Researcher: The surface our antibody Fv covers is a stretch of strands, with adjoining loops and a short helix, on a C-type lysozyme inhibitor domain-containing protein from Bacteriovorax stolpii.

The target sequence: MLYMKTLMIIALFSFSLNAYSLEKYVCTTGNLKLEITVTEEPEGKFVHWILGLIKDESASLDGRGRWQKEVESDDAFSAYNEETAIAYKNKRAVFVNGTNLGDAILFPVCVAL

The starting Fv: VH: EVQLQQSGAELVRPGALVKLSCKASGFTFENHLIHWVKQRPEQGLELIGWILPGFIFKIYDPKFQDKASITADTSSNTAYLQLSSLTSEDTAVYYCARLTKGPMSYWGQGTTLTVSS VL: DIKMTQSPSSMSASLGESVTITCKASRDIKGSVSWYQQKPWKSPKTLIYYMSKLADGVPSRFSGSGSGQDYSLTISSLESDDTATYYCLQGKWLFVTFGSGTKLELK

Backbone model:
Amino acid sequence: MLYMKTLMIIALFSFSLNAYSLEKYVCTTGNLKLEITVTEEPEGKFVHWILGLIKDESASLDGRGRWQKEVESDDAFSAYNEETAIAYKNKRAVFVNGTNLGDAILFPVCVAL
Amino acid sequence: EVQLQQSGAELVRPGALVKLSCKASGFTFENHLIHWVKQRPEQGLELIGWILPGFIFKIYDPKFQDKASITADTSSNTAYLQLSSLTSEDTAVYYCARLTKGPMSYWGQGTTLTVSS
Amino acid sequence: DIKMTQSPSSMSASLGESVTITCKASRDIKGSVSWYQQKPWKSPKTLIYYMSKLADGVPSRFSGSGSGQDYSLTISSLESDDTATYYCLQGKWLFVTFGSGTKLELK
């Protein structure tokens, strides 16, 4: 509880001060779109994600978490917060939401921007 | 039919390391979260963590980050739970499970681990 | 970390009675609650998902309700087969949390 509040406050201030984009990806499956942005911020490397509908951009779910390198691939990383997580590997991605317990949303196609 | 078949009971000494297994069938193993759950009589059910085998993507409950290591082998459809530096507090039944928000969650039969000197 | 405070820890009841088991979450979990039944020497089995929906094959004498932080499982017309331990589970957050369990025995 306290950790999440502290993390969110730090993240908001860090993002607003000195952040810039390193990598951007757009991933799709069916009518869903997952946008992934890797940023360099004062506290280190972070990942921002936006899950939305391709045809209705007003409906979205977004998140932010610390960038984590996945040890078994050069192009793999993950990030999570309390609610959601993402992983990216070899032009594919996955989105995990606590409310979708046990089932991940797989994105078989990602394109770098 | 979805099945999770766990390895047999273990009797081990304190300080040892043990690796428990969970073989999956009846679903696409690499595409689903596999959860590990600890059960002790007085403490009930506790999540250890989960893995998404297709990405080798795993998350641990903070209480278990220094105790547990979760891995998976997609060629054998098997998830693993490794427990290190065993103590009497690790004596428990350990379940693997595919927990869902839907009408069915799938549980292995459990593996009893006894840590005894 | 979300705590699920389950009560009572144990209870005895007679055949045909109605009982209610409660779980209180430390934060709003927006109905993301499942209820599990575990019989001795067996793994847990889903009874209720998404707060109030019955799992396949579960009799309608089991019902779930609640909102926000407060949730309950009601078992009406108790049968001897209902002797078990019952657990709630929150699934709102990545780290799912179980309640401590309620052991139900029939007199």

Modeller: Every structure and binding outcome here is a model's prediction, not a measurement. Numbering runs sequentially along each chain. H: and L: mark the binder's heavy and light chains; unprefixed residues are the target's. The template is the best design so far.

Researcher: Take H:L99S/L:L89I. These CDR3 leucines graze Leu101, and H:Leu99 also Gly102. Gain, loss or no change?

Modeller: No change is predicted. The serine stays marginal and the isoleucine has no lasting contact, so neither leucine seems essential.

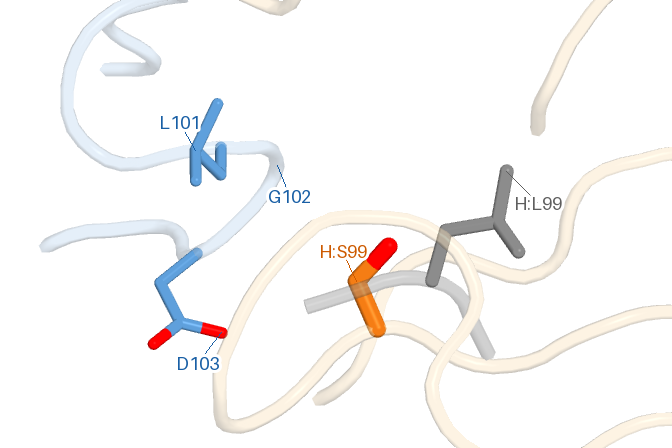
H:L99S near Leu101, Gly102 and Asp103, with the old side chain gray, the new orange and target residues blue. In every panel, a dashed line is a polar contact in that particular model; only those that persist from model to model count as bonds in the text.

Researcher: In H:L99H/L:G91A/L:L94E, the heavy-chain leucine is that marginal one. In CDR-L3, L:Gly91 bonds backbone to backbone with Thr99, and L:Leu94 lies against Tyr80, Glu82 through Ala85, and Val96. Does this favour binding or disfavour it?

Modeller: It strongly disfavours predicted binding, and no reliable complex emerges. A glutamate beside Glu82 and Glu83 could be repelled, though the other substitutions may contribute.

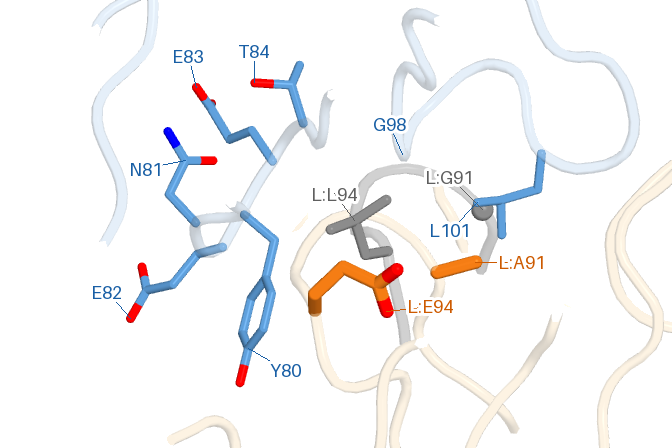
L:L94E and L:G91A with Tyr80, Glu82, Glu83 and Leu101.

Researcher: Does H:N31I/H:F57L bind more strongly than the template? H:Asn31 in CDR-H1 meets Leu106; H:Phe57 in CDR-H2 covers Ser78, Ala85, Ile86 and Ala87.

Modeller: Yes, stronger binding is predicted, making this the template. Isoleucine plausibly suits hydrophobic Leu106 better. The leucine keeps Ser78, Ala85 and Ala87, and H:Lys58 gains a salt bridge to Glu70. The credit can't be divided.

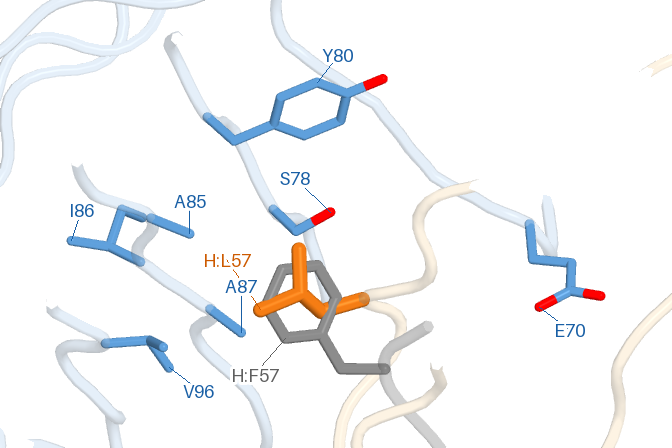
H:F57L with Ser78, Ala85, Ile86 and Ala87.

Researcher: Would I regret ordering H:K58I/H:G102N/L:S32L? H:Lys58 has that bridge, while H:Gly102 and L:Ser32 make no lasting contact.

Modeller: Not really; predicted binding is unchanged. The bridge goes, the asparagine brushes Asp103 and L:Leu32 meets Thr99. Either the bridge matters little or the new contacts compensate.

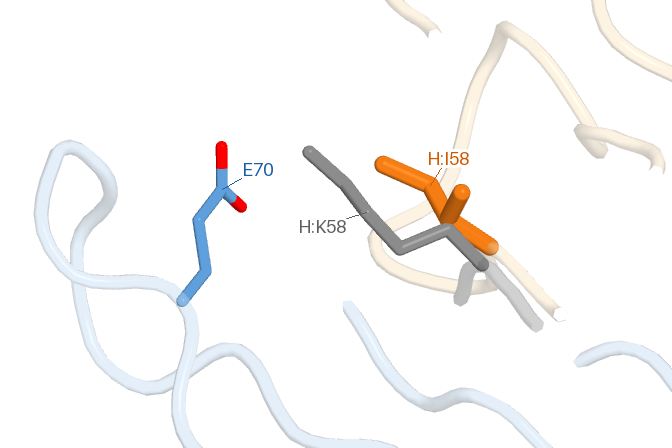
H:K58I with Glu70.

Researcher: Consider H:L33V/H:L52F/H:I59G. H:Leu33 skims Val96 and Thr99, H:Leu52 rests on Val94, and H:Ile59 on Tyr80. Gain or loss?

Modeller: A large predicted loss. The valine meets Leu101 and the phenylalanine spreads over Val94, Val96 and Ala104, but glycine nearly lets go of Tyr80. Lost cover there, or crowding at H:52, could be responsible.

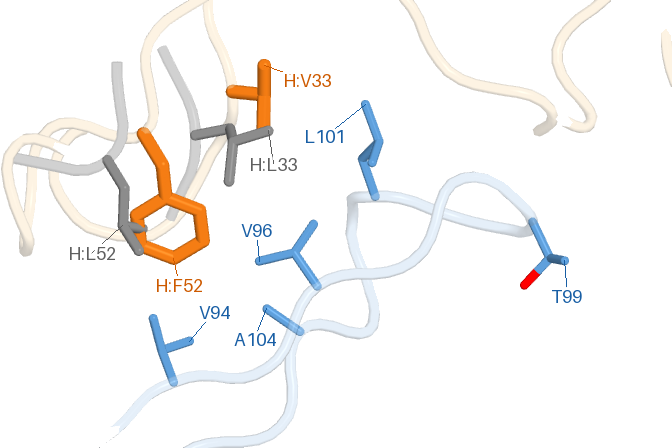
H:L52F and H:L33V with Val94, Val96, Leu101 and Ala104.

Researcher: Is H:E30G/H:L57I favourable? H:Glu30 has no settled partner, and H:Leu57 sits on Ser78, Ala85 and Ala87.

Modeller: It is predicted to be very unfavourable. Isoleucine retains only Ala87, perhaps because branching near the backbone fits this strand poorly. Glycine might also loosen CDR-H1.

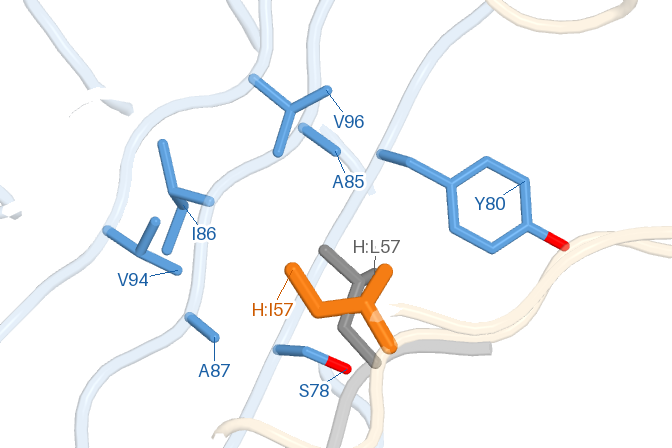
H:L57I with Ser78, Ala85 and Ala87.

Researcher: Does H:G54R/H:F55N strengthen binding? In CDR-H2, H:Gly54 grazes Lys89, and H:Phe55 nestles among Ala87, Lys89, Arg92, Ala93, Val94 and Leu106.

Modeller: No, predicted binding weakens sharply, with no trustworthy placement. Asparagine probably can't replace the ring's nonpolar surface, and arginine would bring positive charge toward Lys89.

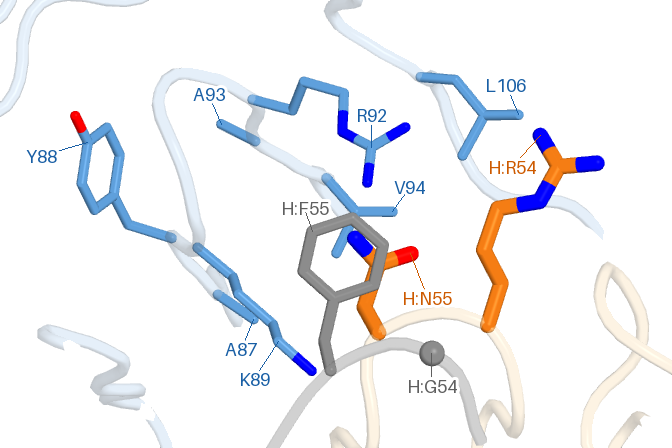
H:F55N and H:G54R with Ala87, Lys89, Arg92 and Val94.

Researcher: Would I regret H:F55W/L:R27S? It replaces the same ring, plus the CDR-L1 arginine that pairs with Glu82.

Modeller: Not really; modelled binding holds level. Tryptophan keeps the ring's partners and adds Tyr88, while serine loses the salt bridge. The site appears to accept a larger aromatic, though opposing effects could cancel.

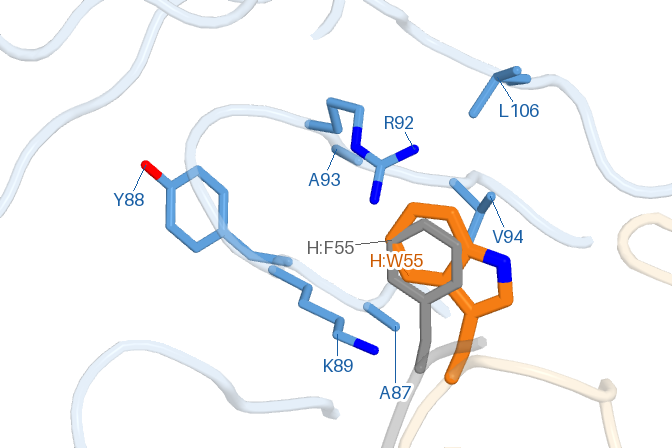
H:F55W with Ala87, Tyr88, Lys89, Arg92 and Val94.

Researcher: Now H:I31L/H:G54A/L:L94I. H:Ile31 touches Leu106, H:Gly54 skims Lys89, and L:Leu94 spans Glu82 through Ala85, Val96 and Gly98. Gain, loss or no change?

Modeller: A predicted loss. H:Leu31 leaves Leu106, the alanine still only skims Lys89, and L:Ile94 misses Val96 and Gly98. Side-chain shape seems to matter as well as hydrophobicity.

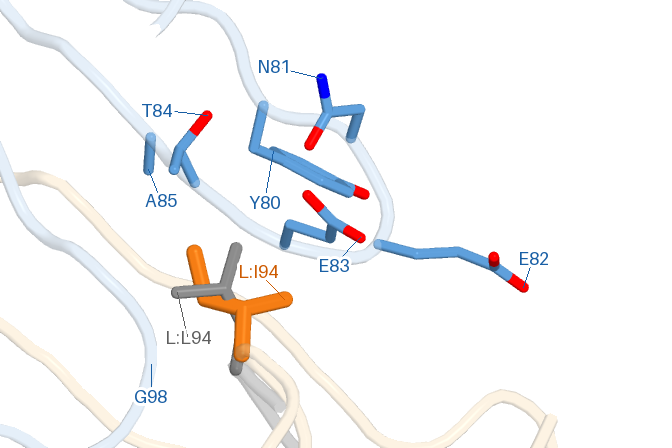
L:L94I with Glu82, Glu83, Ala85 and Gly98.

Researcher: H:G54N/L:L94D changes that glycine by Lys89 and that leucine by Glu82 again. Does it favour binding?

Modeller: It heavily disfavours it in the prediction. Both new residues make backbone hydrogen bonds, but the aspartate sheds most of leucine's packing and sits near Glu82's like charge. That is a plausible cause, although losing the glycine could also hurt.

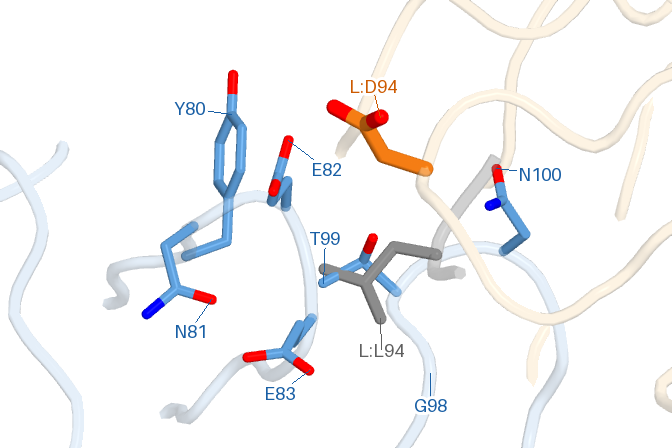
L:L94D with Glu82, Glu83 and Asn100.

Researcher: Does H:H32K/H:T100S/L:W93T bind more strongly? H:His32 leans on Leu101, H:Thr100 brushes Asn100, and L:Trp93 covers Glu82 and Glu83.

Modeller: Yes, predicted binding strengthens, and this becomes the template. Lysine forms a salt bridge with Asp103, serine stays peripheral, and threonine keeps Glu82. The charge pair may help, and the acidic loop seems not to need tryptophan, but neither is isolated.

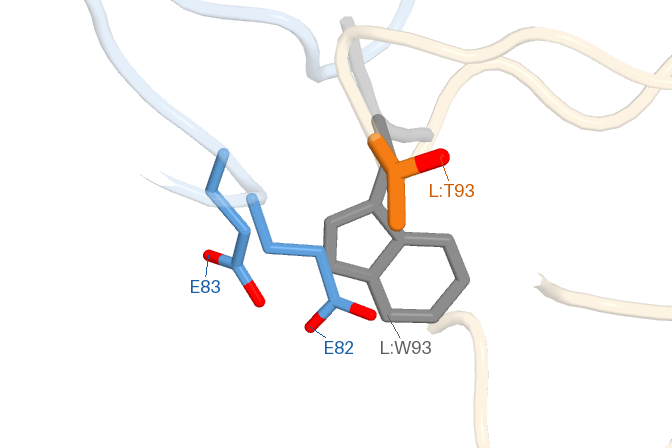
L:W93T with Glu82 and Glu83.

Researcher: Would I regret H:K58I/H:S100Y/H:K101N? H:Lys58 pairs with Glu70. In CDR-H3, H:Ser100 grazes Asn100 and Leu101, while H:Lys101 touches Asn100 and bonds to Leu101's backbone.

Modeller: Not really; expected binding is unchanged. Tyrosine reaches Gly102, and the other replacements make only glancing contacts. Again the Glu70 bridge looks dispensable.

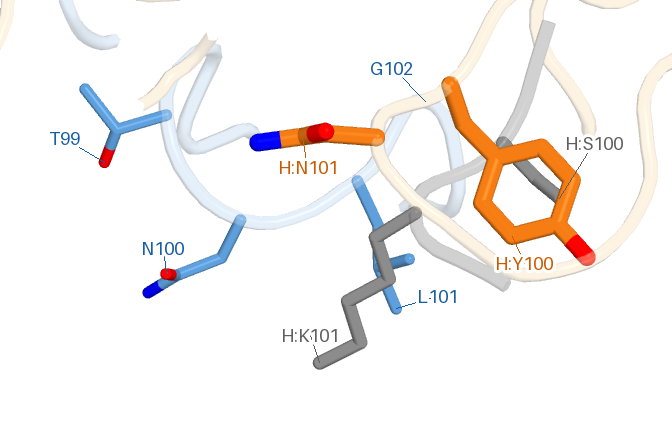
H:K101N and H:S100Y with Asn100, Leu101 and Gly102.

Researcher: Gain or loss from H:L52M/H:L57H? H:Leu52 contacts Val94 and Ala104; H:Leu57 contacts Ser78, Ala85 and Ala87.

Modeller: A large loss is predicted. Methionine trades Ala104 for Val96. Histidine hydrogen-bonds to Ser78 but leaves both alanines, so a polar bond may be poor compensation for nonpolar packing.

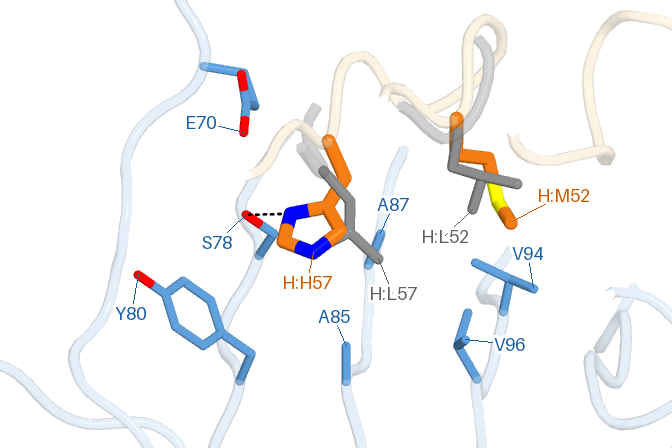
H:L57H and H:L52M with Ser78, Ala85, Ala87 and Val94.

Researcher: Does H:L99V/L:Y50F/L:L94F favour binding? H:Leu99 skims Leu101, L:Tyr50 in CDR-L2 touches Asn100, and L:Leu94 lies along Glu82 through Thr84.

Modeller: It is predicted to disfavour it strongly. The valine stays marginal, L:Phe50 keeps Asn100, and L:Phe94 extends to Ala85, Val96 and Gly98. L:Gly91 loses its bond to Thr99, hinting that the ring displaces CDR-L3, but the contacts don't settle the cause.

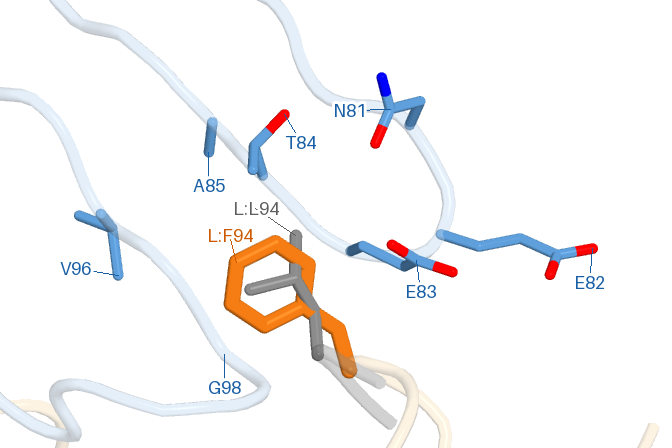
L:L94F with Glu82, Ala85, Val96 and Gly98.

Researcher: Is binding stronger with H:I59D/L:S32Q/L:K92H? H:Ile59 rests on Tyr80, L:Ser32 brushes Thr99 and Asn100, and L:Lys92 forms a salt bridge with Glu83.

Modeller: No, predicted binding is far weaker, and the Fv shifts. Aspartate hydrogen-bonds to Tyr80, histidine to Glu83, and glutamine finds no partner. Those bonds probably can't replace hydrophobic cover and a charge pair.

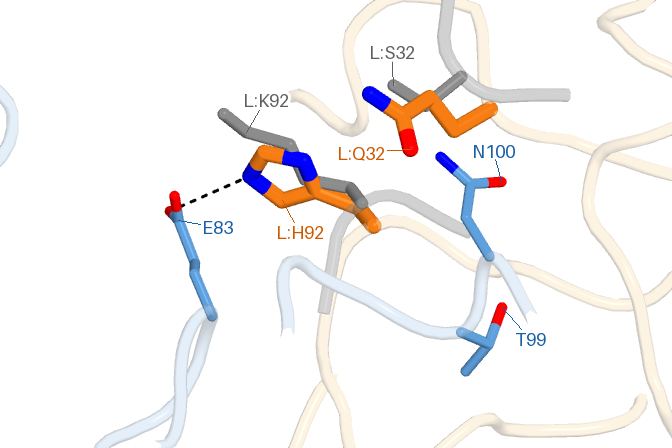
L:K92H and L:S32Q with Glu83, Thr99 and Asn100.

Researcher: Would I regret H:I59L/L:V96R? H:Ile59 touches Tyr80, and L:Val96 touches Leu101.

Modeller: Not really; predicted binding stays level. Both contacts survive, with arginine presumably using its aliphatic stem. Unlike glycine or aspartate, leucine preserves the nonpolar cover on Tyr80.

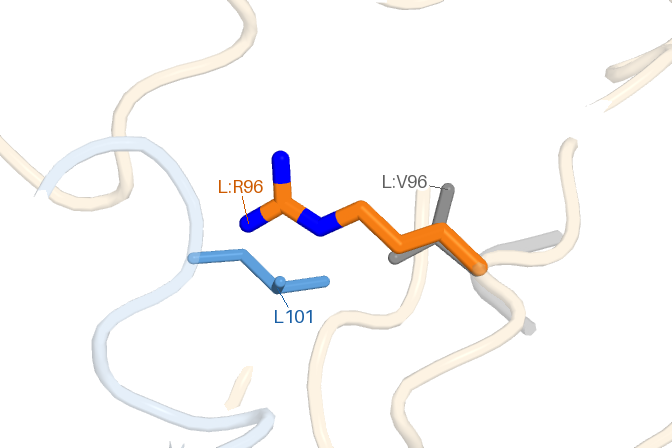
L:V96R with Leu101.

Researcher: Gain, loss or no change from H:L52V/H:I56L/H:G102N? H:Leu52 meets Val94 and Ala104. H:Ile56 touches Lys69, Glu70, Ala76 and Phe77, with a backbone bond to Ser78. H:Gly102 has no lasting contact.

Modeller: A predicted gain, giving a new template. All the new side chains touch only lightly, but H:Leu33 gains Ala104, H:Gly54 bonds through its backbone to Lys89, and L:Phe95 meets Tyr80. Perhaps smaller valine lets the neighbours settle; the contacts alone don't explain it.

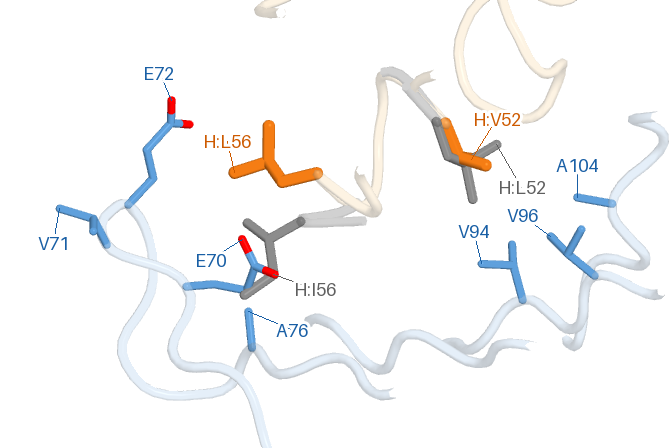
H:I56L and H:L52V with Glu70, Ala76, Val94 and Val96.

Researcher: Does H:T28N/H:S105A/L:S32L favour binding? H:Thr28 and H:Ser105 have no stable contacts, and L:Ser32 grazes Thr99.

Modeller: Neither way, the prediction suggests. The heavy-chain positions stay uninvolved. Leucine presses on Thr99, but L:Gly91's bond there disappears, possibly offsetting it.

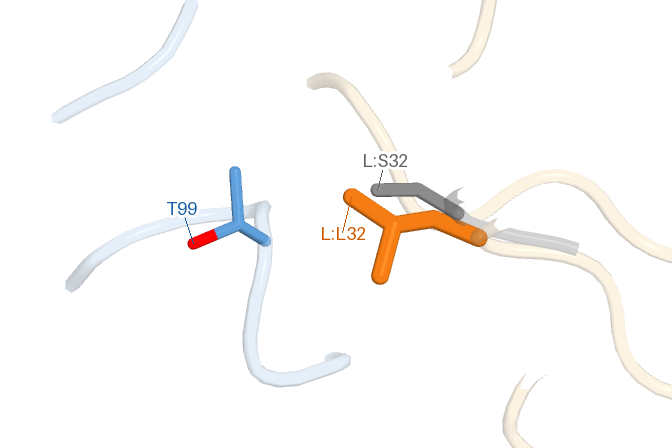
L:S32L with Thr99.

Researcher: Which design comes out best overall?

Modeller: The one carrying H:N31I/H:H32K/H:L52V/H:I56L/H:F57L/H:T100S/H:G102N/L:W93T. It is predicted to bind far better than the start, with a confidently modelled interface.

Its sequence: VH: EVQLQQSGAELVRPGALVKLSCKASGFTFEIKLIHWVKQRPEQGLELIGWIVPGFLLKIYDPKFQDKASITADTSSNTAYLQLSSLTSEDTAVYYCARLSKNPMSYWGQGTTLTVSS VL: DIKMTQSPSSMSASLGESVTITCKASRDIKGSVSWYQQKPWKSPKTLIYYMSKLADGVPSRFSGSGSGQDYSLTISSLESDDTATYYCLQGKTLFVTFGSGTKLELK

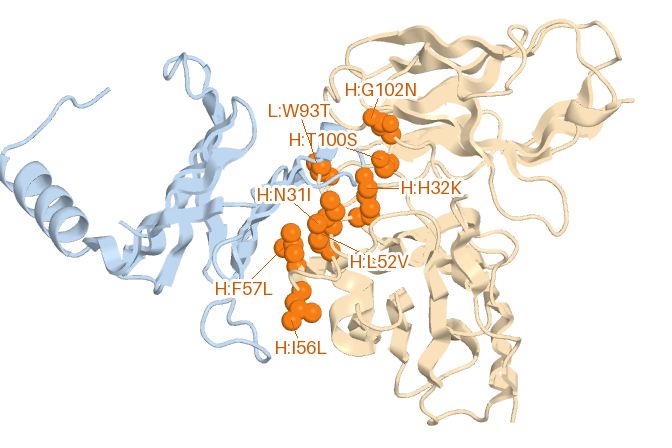
The whole final complex, with the target pale blue, the binder pale orange and side chains that differ from the start as orange spheres.

Researcher: What does this target want from a binder?

Modeller: The predictions favour well-fitted hydrophobic side chains across the strands: an aromatic at H:55 between Ala87 and Val94, leucine at H:57 over Ala85 and Ala87, isoleucine or leucine at H:59 on Tyr80, and isoleucine at H:31 by Leu106. They also favour leucine at L:94, compact valine at H:52, and glycine at H:54.

On the loops, the best design pairs H:Lys32 with Asp103 and L:Lys92 with Glu83, and keeps backbone bonds to Glu82, Thr99, Leu101 and Gly102. The salt bridges to Glu70 and Glu82 appear more negotiable.

The predictions argue against acids at L:94, polar replacements at H:55, H:57 or H:59, and added bulk at H:52 or L:94, even when it adds contacts. Because the substitutions come in groups, each of these preferences remains an inference.